Swaps in a nanobody designed against a horseshoe crab MAD2B-like protein

The target is mitotic spindle assembly checkpoint protein MAD2B-like isoform X1 from Limulus polyphemus.

Target sequence: MEVCKVAADIYSEFMEVAINIILYWRNVYPAGAFEKGKIYNIPVHIAVHPEVQSYIENCIKIIHKLIENNEVEQVVICIFDRTLKPIEQFIFDIKIPTIHTLDENNCFLDVELALRSFCLKIATFSGIIEPDPLAFCFAVQLHTKESTGAALAFNEDVADEKSPWIEADSEHVTVKGGVIVPLRAATTCLGKMQLYIIRTKKEG

Starting nanobody, numbered sequentially along the chain: QVQLQESGGGLVQAGGSLRLSCAVSGITFSGLLLYWYRQAPGKQRELVAIIDPVGVARYADSAKGRFTISRDNTKNTVYLQMDNLKPEDTAVYYCNAAGSGADYWGQGTQVTVSS

Modelled complex:
């Protein structure tokens, strides 16, 4: 509906930025693989590698459609080591209100401030808990409300566009025995977003 | 059962090209971390190239500029395009896949480069 359509535009744009800054601050790729930009009136880092850009663009198309249809529960950025073992997951819980009307004038400043705060929290978190030196690659994983089949269908639809989607409700993609670190939660007219991290325990 | 099957090896003259393929079955291909290794007689197995699930390629110094790793998720296949081949590239080439802490290997395909 109208809230979901506005949320799809705004949250998908945010998720593109969030993925890029996570890749930067968690050292998934070297710092030289990013260029500086400015979003939400803060400096951000955007990956320049064409394959990463293409993958993120494909993920964002799917995320946009899922939010528009109010089917998304979580967007997860999973960081893996060289053996493809998950070592850290950034989890965005998204809940969109069922309200059919949206008061746009009261909404947008609060939404921008909330989205900016998520970006800043990712950066400040990296100053408290350093990136895992084993970080090697990443994938975006989606959890949907009722449609595991919908997530699989989207993954099949984008297979030719490289960087297909891994369904995340399998235990094989979970950071096993991980520590949960809450980062930020915000409620706006576009709904509730919560960001937390699950990461590998230090001992091994 | 996870299976990796290499093909495309053979005899080629120096300066020539070969394209190796590795077909993967029994596991979801799109999420795999994929490798090419090679082993010359009497030498240790060495890394040649890596391609991650996103499609970002990384190369050993000996392969940079001459070899290209790629993946086709619709065919469940990873490729190694080898150009400007040299006699020192003679080796058995192995496909390797990593997923969920597991490690899978193909049987290898022989590449022989003659002067």
């Amino acid at each position: 509906m109208e809230v979901c359509k506005v949320a799809a535009d705004i949250y998908s744009e945010f998720m593109e930025v969030a993925i890029n800054i996570i890749l930067y601050w968690r050292n998934v790729y070297p710092a030289g693989a990013f260029e500086k930009g400015k979003i939400y009136n803060i400096p951000v880092h955007i990956a320049v590698h064409p394959e990463v850009q293409s993958y993120i663009e494909n993920c964002i198309k799917i995320i946009h459609k899922l939010i528009e249809n109010n089917e998304v529960e979580q967007v997860v950025i999973c960081i893996f080591d060289r053996t493809l073992k998950p070592i850290e997951q950034f989890i965005f819980d998204i809940k969109i209100p069922t309200i059919h009307t949206l008061d746009e004038n009261n909404c947008f400043l609060d939404v921008e401030l909330a989205l900016r705060s998520f970006c800043l929290k990712i950066a400040t978190f990296s100053g408290i808990i350093e990136p895992d030196p084993l970080a090697f690659c990443f994938a975006v994983q989606l959890h949907t409300k009722e449609s595991t089949g919908a997530a699989l269908a989207f993954n099949e639809d984008v297979a030719d566009e490289k960087s297909p989607w891994i369904e995340a409700d399998s235990e094989h993609v979970t950071v096993k025995g991980g520590v949960i670190v809450p980062l930020r939660a915000a409620t706006t007219c576009l709904g509730k977003m919560q960001l937390y991290i699950i990461r590998t325990k230090k001992e091994g | 059962q996870v299976q990796l099957q290499e093909s495309g090896g053979g005899l080629v003259q120096a300066g020539g090209s070969l394209r190796l393929s590795c077909a993967v079955s029994g596991i979801t291909f799109s999420g795999l971390l994929l490798y090419w290794y090679r082993q010359a007689p009497g030498k240790q197995r060495e890394l040649v190239a890596i391609i991650d699930p996103v499609g970002v390629a990384r190369y050993a110094d000996s392969a940079k500029g001459r070899f290209t790793i790629s993946r086709d998720n619709t065919k469940n296949t990873v490729y190694l395009q080898m150009d400007n081949l040299k006699p020192e590239d003679t080796a058995v080439y192995y496909c390797n896949a990593a997923g969920s802490g597991a490690d899978y290997w193909g049987q290898g395909t022989q590449v022989t480069v003659s002067s």

All structures and binding effects described here are computed predictions, not laboratory measurements.

Binder G99, in CDR3, grazes target T83 and L84. True or false: G99Q would cost predicted binding. True, and the loss is large. No reliable bound arrangement emerges, perhaps because glutamine is too long for this spot. The starting design remains the parent.

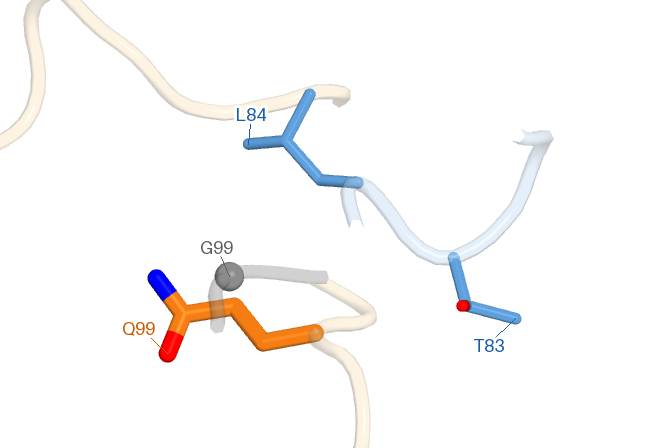
G99Q on the parent's pose, with the old side chain gray, the new one orange, and target T83 and L84 blue. Only one of the repeated predictions is pictured each time, with dashes for its possible hydrogen bonds; the text follows the consensus of the predictions, so the two can differ.

Binder V54, in CDR2, rests against target V52, Y55 and F138. Is V54A predicted to be beneficial, detrimental or neutral? Strongly detrimental. The candidate cannot be placed with confidence, and alanine is probably too small to cover this hydrophobic patch.

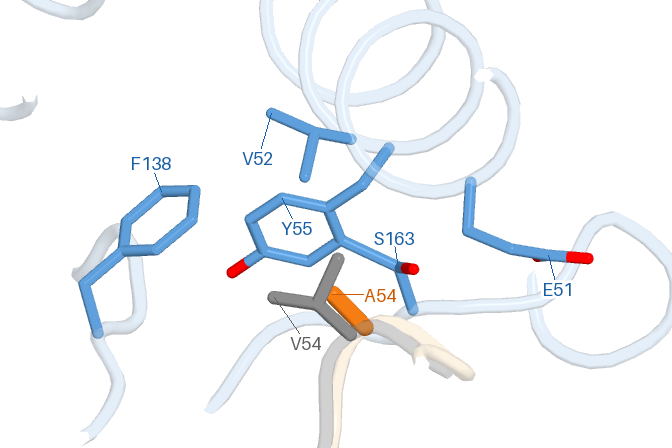
V54A on the parent's pose, near target V52, Y55 and F138.

Binder G31, in CDR1, brushes target L84, while binder S100, in CDR3, skims target T83, L84 and H172. Which direction does predicted binding move with G31N/S100D? Upward, and this candidate becomes the parent. N31 lies against target W165 and hydrogen bonds to it, whereas D100 makes no consistent contact. The W165 interaction is a plausible cause, but neither swap is tested alone.

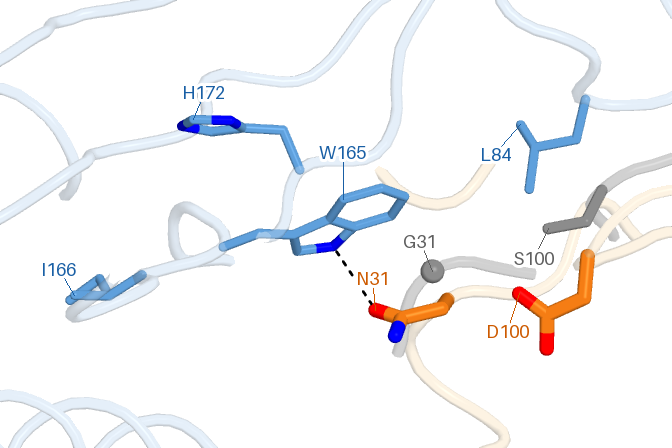
G31N/S100D with target L84, W165 and H172.

Binder V54 now adds a backbone hydrogen bond with target K162 to its contacts with target V52, Y55 and F138. True or false: V54P would weaken modelled binding. True, binding is lost. Proline keeps Y55 and F138 but gives up V52 and the hydrogen bond. Its ring restricts the backbone and removes the amide hydrogen, either of which may spoil the fit.

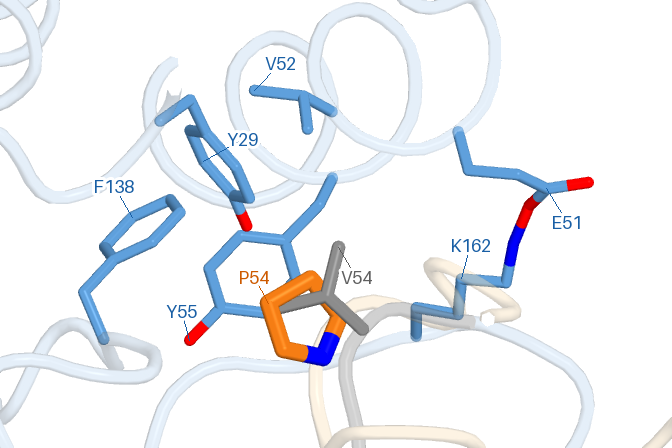
V54P with target V52, Y55, F138 and K162.

Binder P53, in CDR2, leans on target L84. Should P53R be expected to help, hurt or do nothing? It hurts. Arginine hydrogen bonds to target Y55 and touches target A139, and binder D52 and R58 both gain contacts with target Y29. These additions do not explain the decline, though leaving L84 or partly burying a charge could outweigh them.

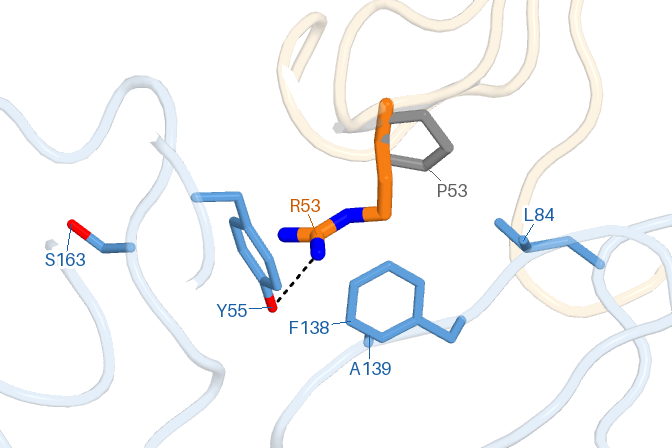
P53R with target Y55, L84 and A139.

In CDR1, binder S30 has no regular partner, and binder L33 sits against target R82, L84 and F136. Where does computed binding go with S30A/L33W? Sharply downward, with no dependable pose. Crowding by the bulky tryptophan seems likely, although its effect cannot be separated from that of S30A.

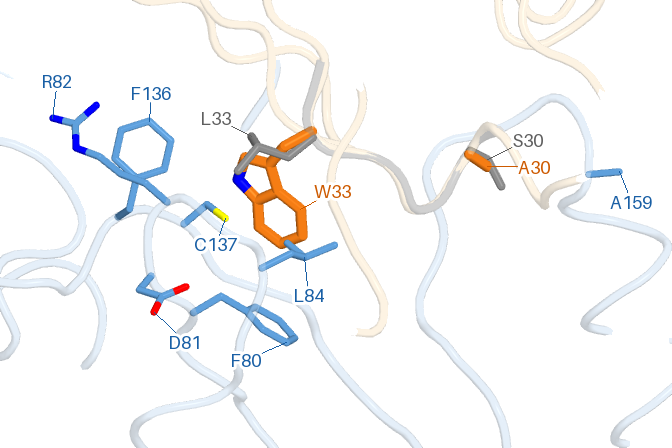
S30A/L33W on the parent's pose, near target R82, L84 and F136.

Binder N31 hydrogen bonds to target W165, and binder V54 meets target V52, Y55, F138 and K162. True or false: N31I/V54L would reduce predicted binding. True, by a wide margin. I31 leaves W165 and only grazes target L84, while L54 retains just Y55 and F138. Binder R58 gains a hydrogen bond to the backbone of target V28, but binder D52 slips off target C137. Both swapped positions lose partners, so either could be responsible.

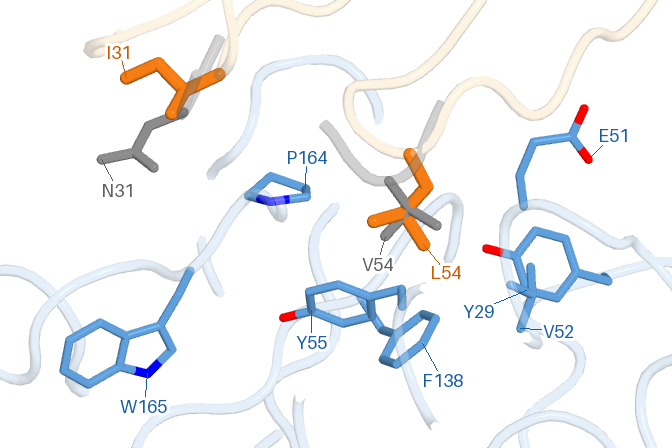
N31I/V54L with target V52, Y55, F138 and W165.

Binder P53 still rests on target L84. Which label fits the prediction for P53W: beneficial, detrimental or neutral? Severely detrimental. The candidate's placement is uncertain, and the rigid indole may need more room than this site offers.

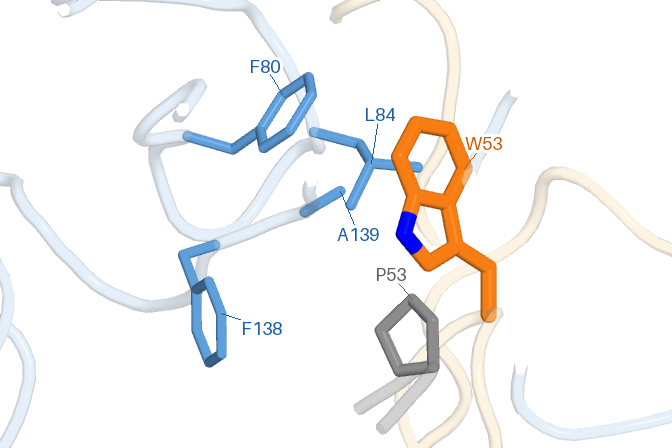
P53W with target F80, L84, F138 and A139.

Binder D52, in CDR2, lies against target C137. Which way does D52Y send modelled binding? Far downward. There is no trustworthy pose to inspect, but an aromatic ring plausibly overfills a space suited to a short polar side chain.

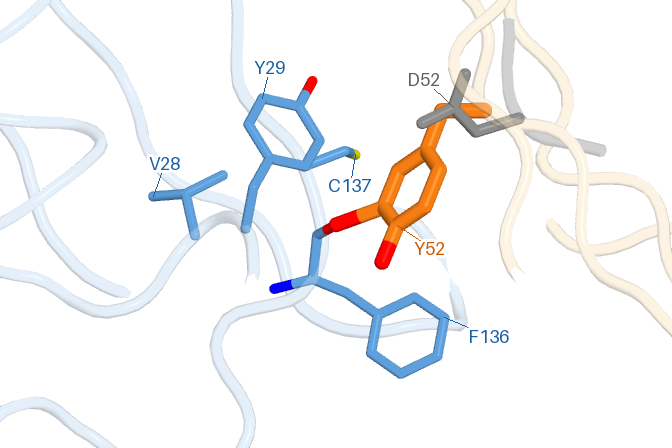
D52Y with target V28, Y29, F136 and C137.

Binder A98, in CDR3, touches target T83. True or false: A98K would cost predicted binding. False; it stays about the same, and the parent is kept. Lysine also touches T83, and its charged tip may simply extend into solvent.

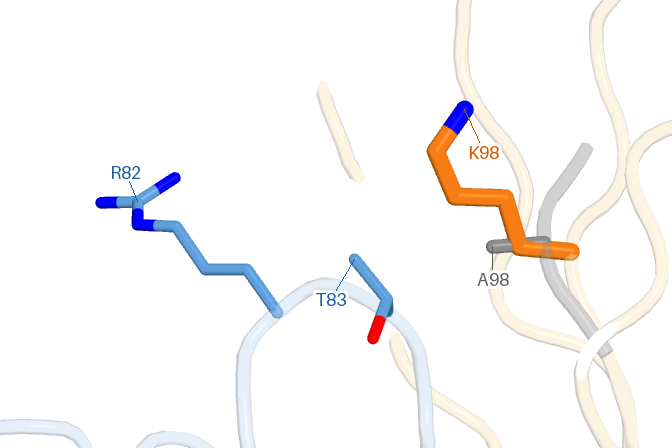
A98K with target R82 and T83.

Binder G99 has only glancing contact with target T83 and L84. Is the computed effect of G99A beneficial, detrimental or neutral? Beneficial, so the swap joins G31N/S100D in the parent. Alanine's own contacts are just as faint, but binder P53 now reaches target W165. A methyl group may steady the loop while fitting where glutamine could not.

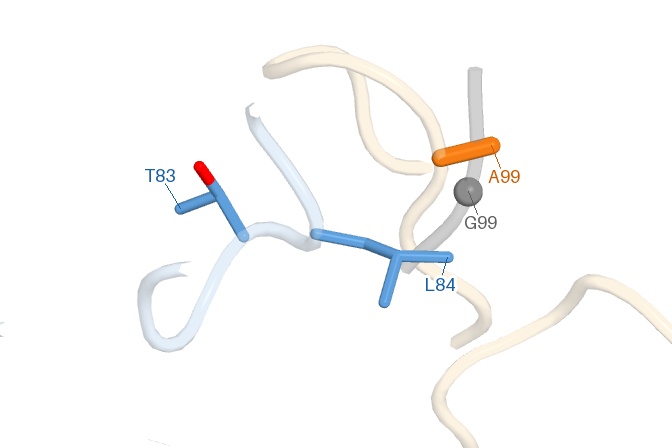
G99A with target T83 and L84.

In this parent, binder N31 hydrogen bonds to target W165, and binder V54 covers target V52, Y55 and F138. Which direction does predicted binding take with N31I/V54L here? Steeply downward. L54 keeps all those hydrophobic partners and adds target P164, but I31 trades W165 for a faint touch on target L84, and binder P53 loses both L84 and W165. Losing W165 is common to both candidates with this pair and may matter, though neither swap is isolated.

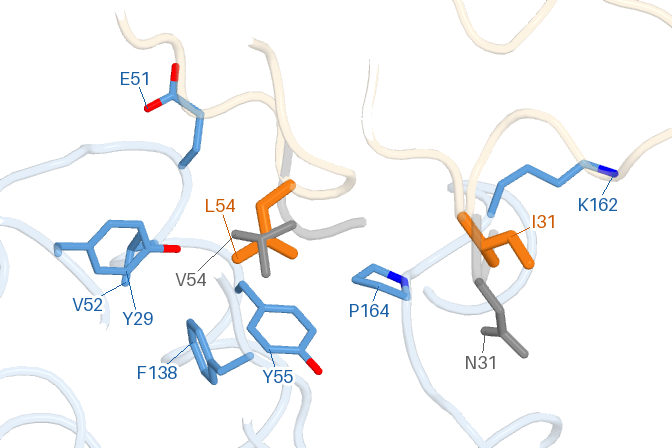
N31I/V54L with target V52, Y55, F138 and P164.

Binder D52 remains against target C137. True or false: D52F would lower modelled binding. True, and greatly, leaving no convincing bound arrangement. Phenylalanine fares like tyrosine, which suggests that the trouble is ring bulk or the missing carboxylate rather than tyrosine's hydroxyl.

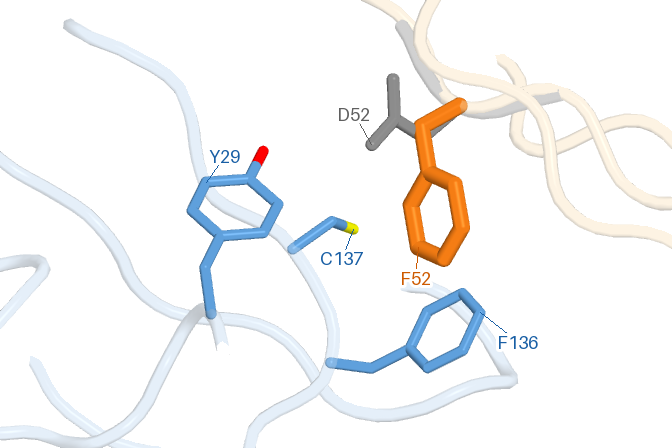
D52F on the parent's pose, near target Y29, F136 and C137.

Binder L33 nestles among target R82, L84 and F136. Would the prediction for L33M be beneficial, detrimental or neutral? Detrimental. Methionine meets the same residues, although binder P53 loses target W165. The local contacts offer no explanation, but branched leucine may fill the site more snugly than flexible methionine.

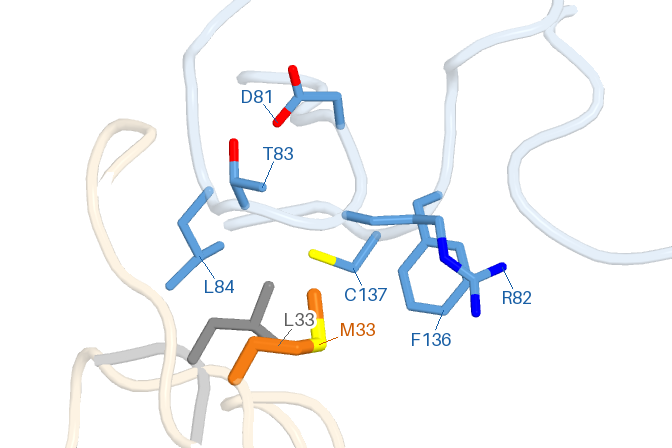
L33M with target R82, L84 and F136.

Binder P53 contacts target L84 and W165. Which way does computed binding move with P53L? Upward, and the swap is carried into the parent. Leucine keeps L84 and reaches target F80 in place of W165. Binder D52 gains a hydrogen bond to target Y29, while binder V54 loses target V52. Leucine probably suits this nonpolar site by adding reach without arginine's charge or tryptophan's bulk.

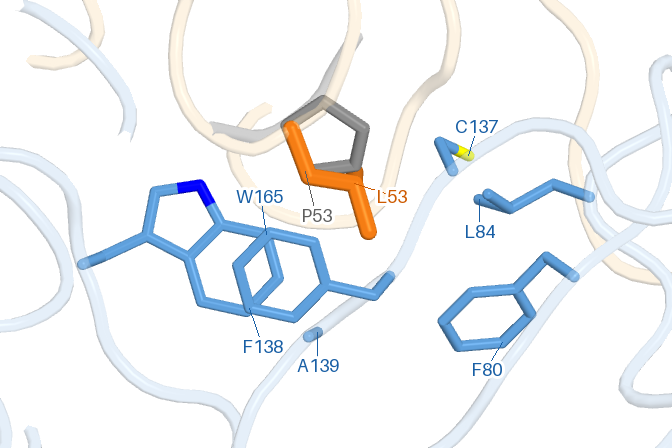
P53L with target F80, L84 and W165.

Binder V56, in CDR2, lies against target Y29 and H49. True or false: V56D would sacrifice predicted binding. True, a great deal of it. No reliable pose is found, probably because aspartate replaces nonpolar contact with a charge that is costly to shield from water.

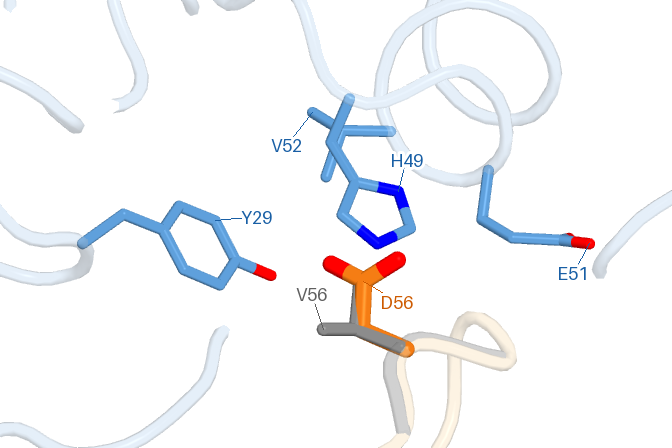
V56D on the parent's pose, near target Y29 and H49.

The best design overall carries G31N/P53L/G99A/S100D. Its predicted binding is far better than that of the start, and its interface is modelled with confidence.

Final sequence: QVQLQESGGGLVQAGGSLRLSCAVSGITFSNLLLYWYRQAPGKQRELVAIIDLVGVARYADSAKGRFTISRDNTKNTVYLQMDNLKPEDTAVYYCNAAADGADYWGQGTQVTVSS

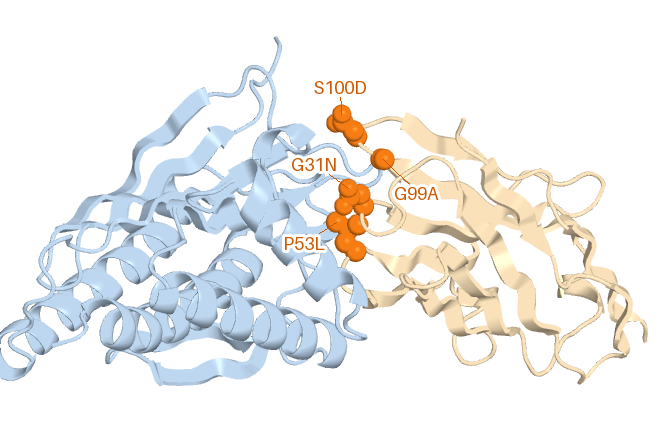
The final complex, with the target pale blue, the binder pale orange and the changed side chains as orange spheres.

The predictions favor a binder that meets this target mainly through CDR2, using medium-sized aliphatic side chains. Binder L53 covers target F80 and L84, binder V54 covers target Y55 and F138, and binder V56 covers target Y29 and H49. From CDR1, binder L33 meets target R82, L84 and F136, the last also touched by binder I50.

Polar residues complete the fit. Binder D52 hydrogen bonds to target Y29, and binder N31 rests on target W165, though without its earlier hydrogen bond. Binder Y35 and R58, never varied, bond to the backbones of target R82 and F136, respectively. In CDR3, alanine is favored at 99 and lysine is tolerated at 98. The backbone of binder D100 pairs with that of target T83 and L84, and binder G101 also pairs with T83.

The predictions argue against aromatic rings at binder position 52, arginine or tryptophan at 53, alanine or proline at 54, aspartate at 56, methionine at 33 and glutamine at 99. Tryptophan at 33, isoleucine at 31 and leucine at 54 are also suspect, but only on the evidence of paired swaps.